Nanobody changes against a DUF4176 domain-containing protein

The target is a DUF4176 domain-containing protein from Eubacteriales.

Target sequence: MKKYLPLGSIVLLKNGTKRVMIYGRKQLQMGTDKEWDYIACLYPEGNISEEYMYLFNHDQIDKVFFVGYQDEDEKNFLEKYLLVSKDNNTPDPVSEFL

Starting nanobody, numbered sequentially along the chain: QVQLVETGGGLVQTGGSLRLSCKASGRTSSLSTMGWFRQAPGKERDFVAKIITRDDSTTYADSVKGRFTISRDNASNMVYLLMNNLKPEDTAVYYCAAINYMLVDDEDPDNYSYWGQGTQVTVSS

Predicted structure:
Amino acid sequence: MKKYLPLGSIVLLKNGTKRVMIYGRKQLQMGTDKEWDYIACLYPEGNISEEYMYLFNHDQIDKVFFVGYQDEDEKNFLEKYLLVSKDNNTPDPVSEFL
Amino acid sequence: QVQLVETGGGLVQTGGSLRLSCKASGRTSSLSTMGWFRQAPGKERDFVAKIITRDDSTTYADSVKGRFTISRDNASNMVYLLMNNLKPEDTAVYYCAAINYMLVDDEDPDNYSYWGQGTQVTVSS
Repeated sequence: MKKYLPLGSIVLLKNGTKRVMIYGRKQLQMGTDKEWDYIACLYPEGNISEEYMYLFNHDQIDKVFFVGYQDEDEKNFLEKYLLVSKDNNTPDPVSEFL
Repeated sequence: QVQLVETGGGLVQTGGSLRLSCKASGRTSSLSTMGWFRQAPGKERDFVAKIITRDDSTTYADSVKGRFTISRDNASNMVYLLMNNLKPEDTAVYYCAAINYMLVDDEDPDNYSYWGQGTQVTVSS
């Protein structure tokens, strides 16, 4: 089952040393046809420059430090747009927090 | 946009050395990672080396460690690959590549946004 952390979530990536904050989901990588589950900036610095934009998929998250704000609008957006996936039936170790 | 142009390829004998150069132009301040890949005839593009633009930390494929050195000159927007002790199996088209994102898997060529045209390196026996 595909899971998306809400915007504002703070995570550590596998092999990463710095925490990042998710500010976008289902992101297209400019210059390619690849789609990524997340785009993030450094935490707590924020999006201080373009070279610190992180792209990754849910299975590349090592640890979740904070799950971002969730309300009815976030849940509706998740169900209507993000979880409508063409493929994926593979659960992953961090999926329990959606 | 970013454009990358490689120079310095050629024919060299086994045990010889070459230095490849890559000039980056355009919106280069956004680049997070620059690297070199190579493609032998009939093979997929393989990772050779990368350099992280913030701190100049470097990573090498196992097959080139101790023989190849990646470096860069930020003032001139140049990236170099010094290749020593060349072997026939190093024969390939060498590509300079760059990304403007931090990625967990930045050794996969499919994750790189910008590519040079390639420069041929041929190592004769």

All structures and binding outcomes here are computed predictions, not laboratory measurements.

Mutant 1. Nanobody R54, in CDR2, rests against target Y52. In CDR3, I99 grazes target Q29, and L103 lies against target W36 and L55. How does R54P+I99L+L103V compare with the starting design?

Prediction: Binding is weaker, and the nanobody cannot be placed reliably. Proline may distort CDR2, or valine may underfill its site, but the effects cannot be separated.

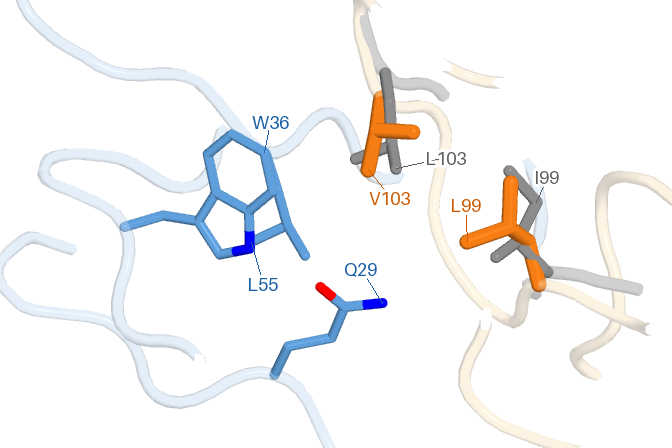
L103V and I99L near target Q29, W36 and L55, with old side chains gray, new ones orange and target residues blue. Throughout, dashed lines are the polar contacts of just the one model drawn; the text goes by what most predictions agree on, which may be fewer bonds.

Mutant 2. N111, in CDR3, hydrogen-bonds to target K34, contacts target W36 and bonds through its backbone to target Q29. What does N111F do?

Prediction: The change is deleterious, leaving the binding mode uncertain. Phenylalanine is bulkier and probably cannot replace the amide's bond to lysine.

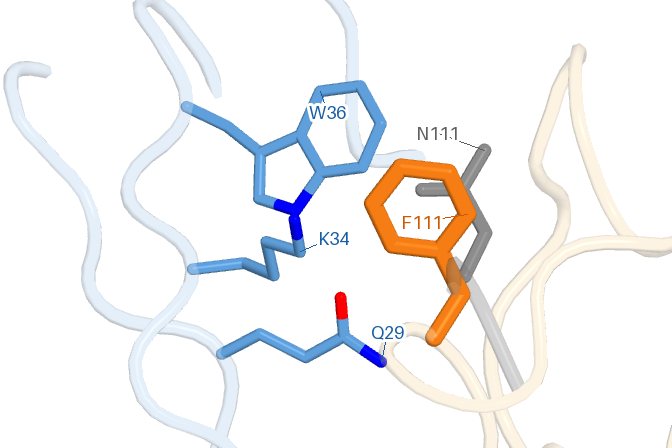
N111F with target Q29, K34 and W36.

Mutant 3. S32, in CDR1, touches target E51, while V104, in CDR3, meets target L13 and Q60. How does S32E+V104L+N111R fare, given N111's bonds to target Q29 and K34?

Prediction: It scores below the starting design, with no dependable pose. Glutamate near E51 and arginine near K34 could each bring charge repulsion, though neither is tested alone here.

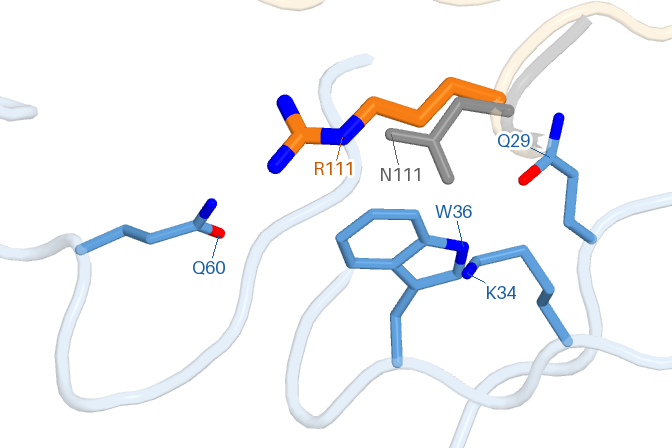
N111R laid onto the earlier design's pose, with target Q29, K34, W36 and Q60.

Mutant 4. R54G+N111S shrinks the side chains that meet target Y52 and K34, respectively. What follows?

Prediction: The pair is damaging, and no clear complex emerges. Glycine has no side chain to offer Y52, and serine may fall short of K34; either could matter.

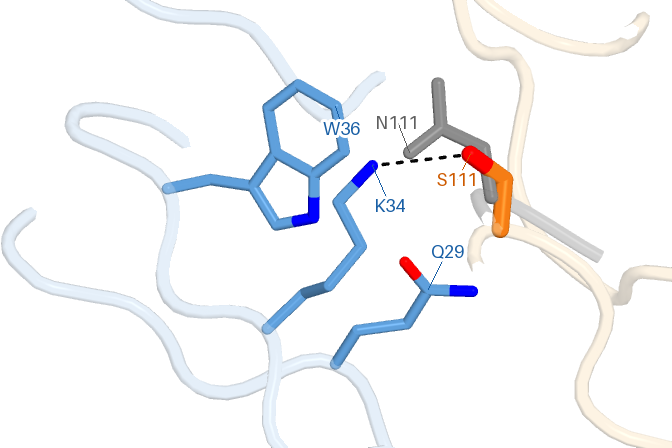
N111S with target Q29, K34 and W36.

Mutant 5. R27, in CDR1, forms a salt bridge with target E50. What is the effect of R27M?

Prediction: Binding is stronger, making this the best design so far. M27 has no lasting target contact, and nanobody S30 also loses touch with E50. The salt bridge appears dispensable, but the contacts do not explain the gain.

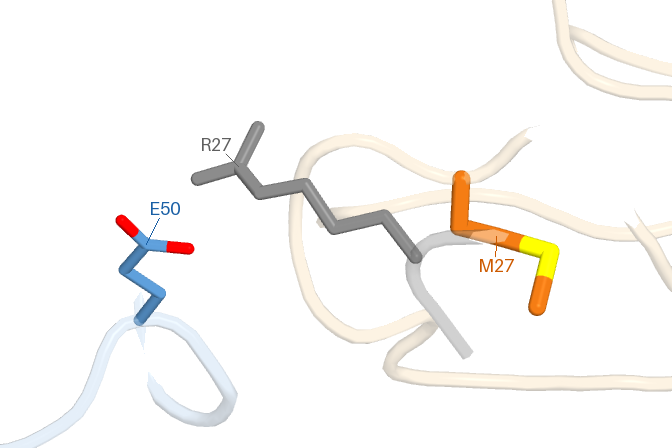
R27M with target E50.

Mutant 6. In CDR3, Y101 lies against target Q29, M30, M53 and L55, and D110 brushes target K34. S113 touches target G31 and hydrogen-bonds to target Q29; both it and Y101 bond to the M30 backbone. Does Y101L+D110H+S113T improve on mutant 5?

Prediction: It scores far below, without a trustworthy pose. Losing tyrosine's broad ring and hydroxyl is a plausible cause, although the other changes may contribute.

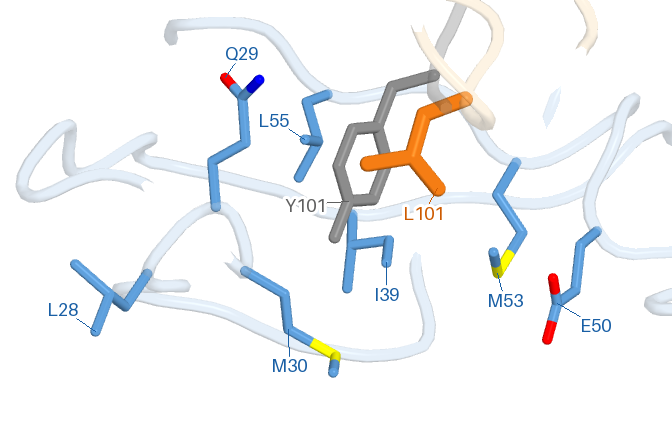
Y101L with target Q29, M30, I39, M53 and L55.

Mutant 7. M102, in CDR3, rests on target Y54 and makes backbone hydrogen bonds with target M53 and L55. S113 bonds to target Q29 and M30. What does M102I+S113A do to mutant 5?

Prediction: The pair is advantageous and is carried forward. I102 keeps the backbone bonds and reaches target Y52 as well as Y54. A113 retains only the G31 contact, and Y101 loses its bond to M30. Isoleucine favors an extended backbone and may suit this strand-like pairing, but its share of the gain is unknown.

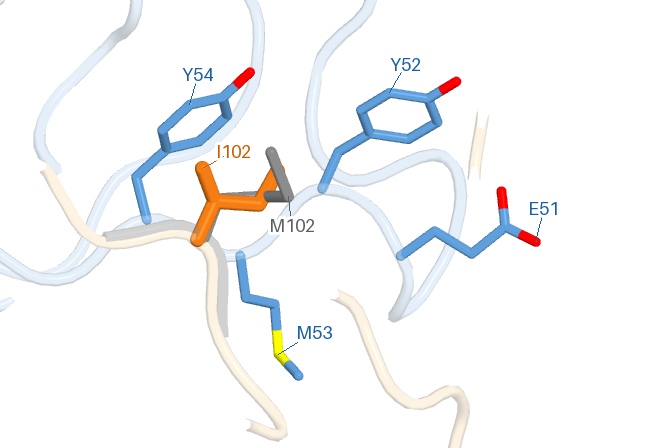
M102I with target Y52, M53 and Y54.

Mutant 8. Nanobody L103 sits against target W36 and the strand residue L55. How does L103F compare with mutant 7?

Prediction: Binding is much weaker, and the docking becomes uncertain. A rigid aromatic ring may be too bulky for this hydrophobic site.

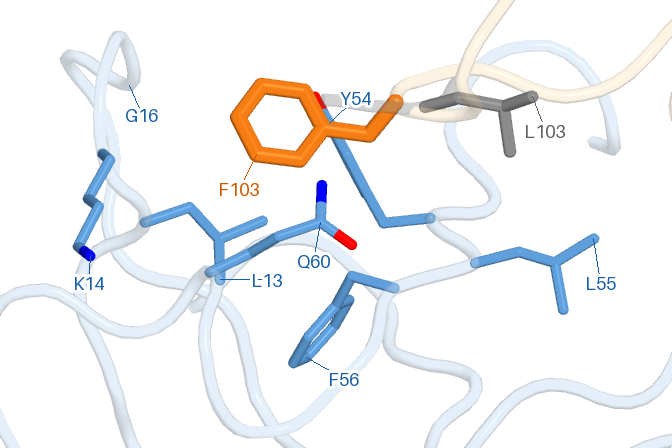
L103F with target L13, Y54, L55, F56 and Q60.

Mutant 9. Again starting from mutant 7, what happens when L103M replaces the leucine beside target W36 and L55?

Prediction: This change is beneficial and is kept. M103 holds both contacts and adds target Q29. Nanobody N100 gains a hydrogen bond to Q29, while A113 leaves target G31. A flexible aliphatic chain may adapt where a ring cannot.

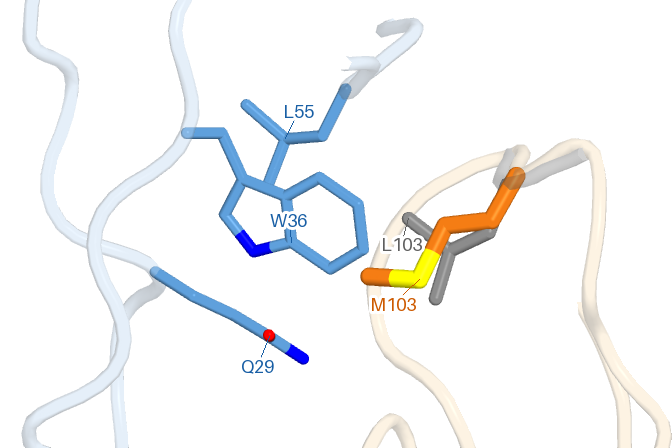
L103M with target Q29, W36 and L55.

Mutant 10. I102 contacts target Y52 and Y54 and pairs with the target's M53 and L55 backbone. How does I102L fare?

Prediction: It scores below mutant 9, which remains the best design so far. L102 makes the same contacts, so these do not explain the drop. Branching close to the backbone, as in isoleucine, may steady the pairing.

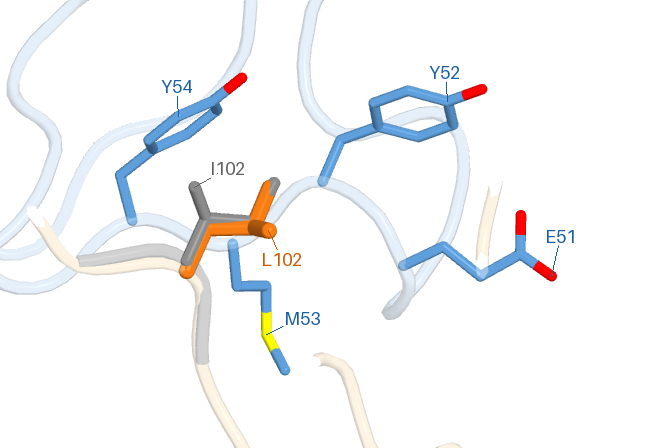
I102L with target Y52, M53 and Y54.

Mutant 11. M103 touches target Q29, W36 and L55, whereas M27 in CDR1 and Y112 in CDR3 have no consistent partners. What does M27H+M103I+Y112H do?

Prediction: Binding is stronger, and all three changes are kept. H27 hydrogen-bonds to target E50, I103 holds W36 and L55 without Q29, and H112 skims target T32. Nanobody V104 loosens its contact with target Q60. The new bond may help, but no change can be credited individually.

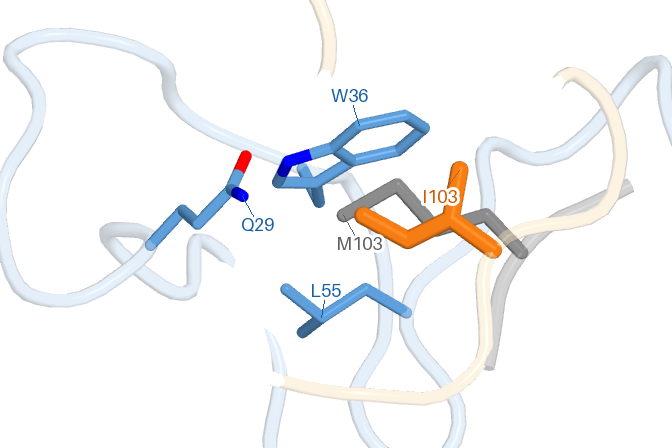
M103I with target Q29, W36 and L55.

Mutant 12. In mutant 11, N111 still bonds to target Q29 and K34 and touches target W36. What does N111R do alone?

Prediction: It is severely damaging, and no reliable pose remains. A long, positive side chain probably fits poorly beside K34, which is also positive.

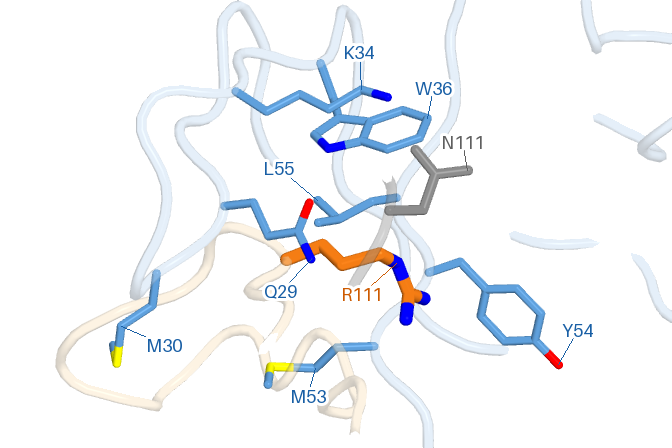
N111R laid onto the earlier design's pose, with target Q29, K34 and W36.

Mutant 13. Y101 now spans target Q29, M30, I39, M53 and L55. Also in CDR3, V104 lightly touches target L13 and Q60, and Y114 grazes target M30. How does Y101V+V104M+Y114D compare with mutant 11?

Prediction: Binding is far weaker, with the nanobody's placement unresolved. Valine probably cannot cover the surface tyrosine does, though the accompanying changes prevent firm blame.

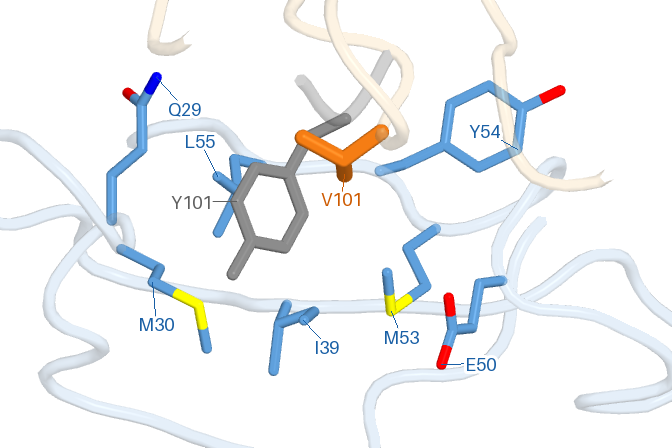
Y101V with target Q29, M30, I39, M53 and L55.

Mutant 14. S32, in CDR1, has no persistent target contact in mutant 11. What is the effect of S32T?

Prediction: The change is advantageous, giving a new best design so far. T32 just reaches target E51, a contact too faint to explain much. The extra methyl group might help shape the loop.

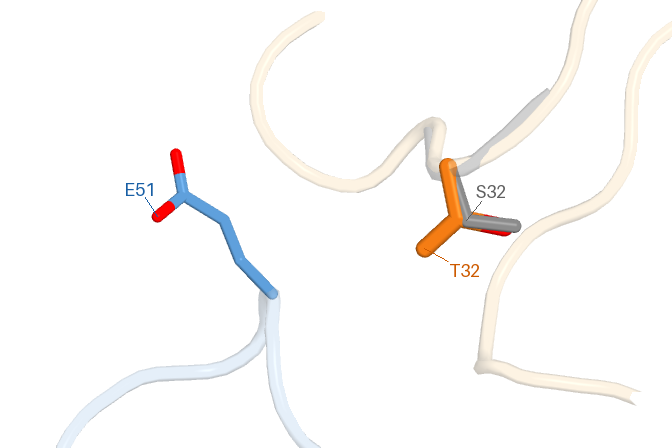
S32T with target E51.

Mutant 15. T32 brushes target E51, I102 lies on target Y52 and Y54, and I103 meets target W36 and L55. What happens when T32S+I102M+I103L restores the starting residues?

Prediction: The mutant scores far below mutant 14 and lacks a convincing pose. Together these three β-branched residues appear important, perhaps because they hold the loops in shape.

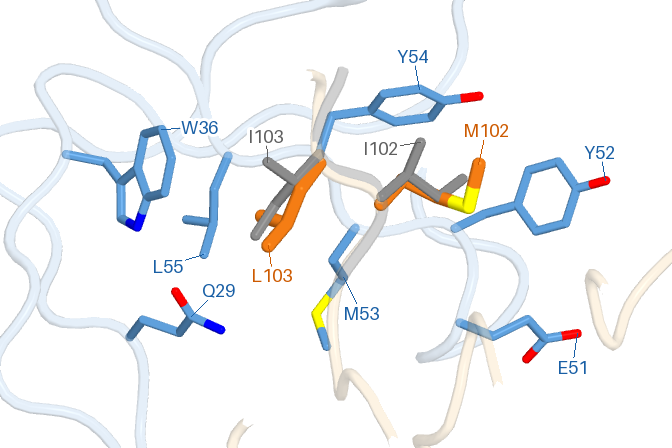
I102M and I103L with target W36, Y52, M53, Y54 and L55.

Mutant 16. N111 hydrogen-bonds to target K34 and Q29 and rests on target W36. How does N111D, similar in size but negatively charged, compare with mutant 14?

Prediction: It is strongly deleterious. Yet D111 forms a salt bridge with K34 and keeps the Q29 and W36 contacts. A113 regains target G31, and Y101's bond to target M30, which had returned, disappears. That bond was also lost in the improved mutant 7, so the contacts do not settle the cause. Partly burying a charge beside W36 may cost more than the bridge repays.

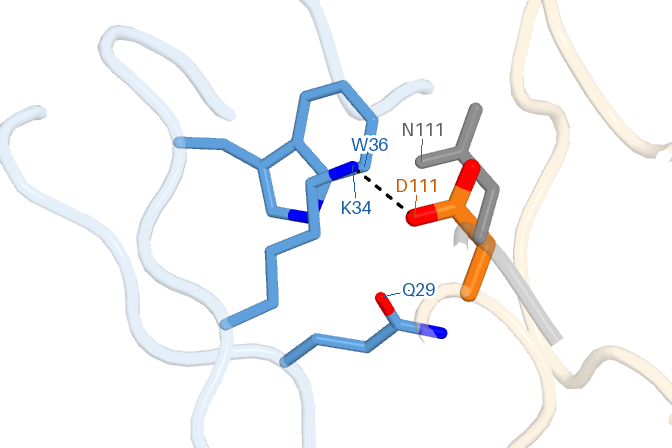
N111D with target Q29, K34 and W36.

The best design overall is mutant 14, carrying R27H+S32T+M102I+L103I+Y112H+S113A. Its interface is modelled with confidence, and its predicted binding is far stronger than the starting design's.

Final sequence: QVQLVETGGGLVQTGGSLRLSCKASGHTSSLTTMGWFRQAPGKERDFVAKIITRDDSTTYADSVKGRFTISRDNASNMVYLLMNNLKPEDTAVYYCAAINYIIVDDEDPDNHAYWGQGTQVTVSS

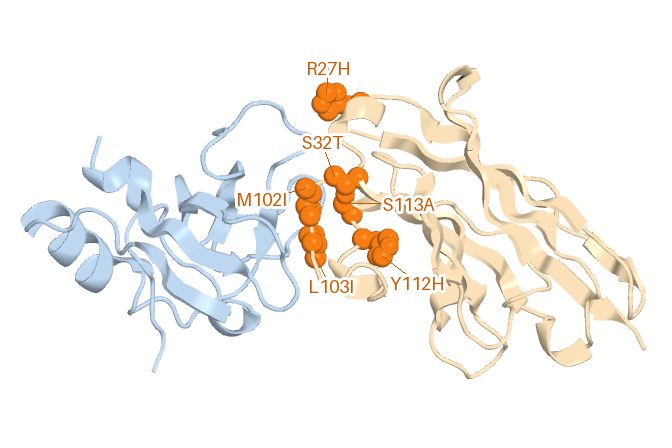
The final complex, with the target pale blue, the nanobody pale orange and side chains that differ from the start as orange spheres.

The predictions favor an interface carried by CDR3. They keep tyrosine at nanobody position 101, covering target Q29, M30, I39, M53 and L55, while N100 bonds to Q29 and M30. At 102 they prefer isoleucine, pairing with the target's M53 and L55 backbone and resting on Y52 and Y54. Position 103 suits an aliphatic chain, isoleucine or methionine, against target W36 and L55. At 111, neutral asparagine beside target K34 outscores every mutant that replaces it. Around this core, nanobody H27 and S29 bond to target E50, T32 is preferred to serine, and R54 meets target Y52.

The predictions argue against leucine at 102, phenylalanine at 103, and phenylalanine, arginine or aspartate at 111. Smaller aliphatic residues at 101 also look risky, although they appear only in combinations. Salt bridges alone are a poor guide: predicted binding improves on removing the one to target E50 and falls sharply on adding one to target K34.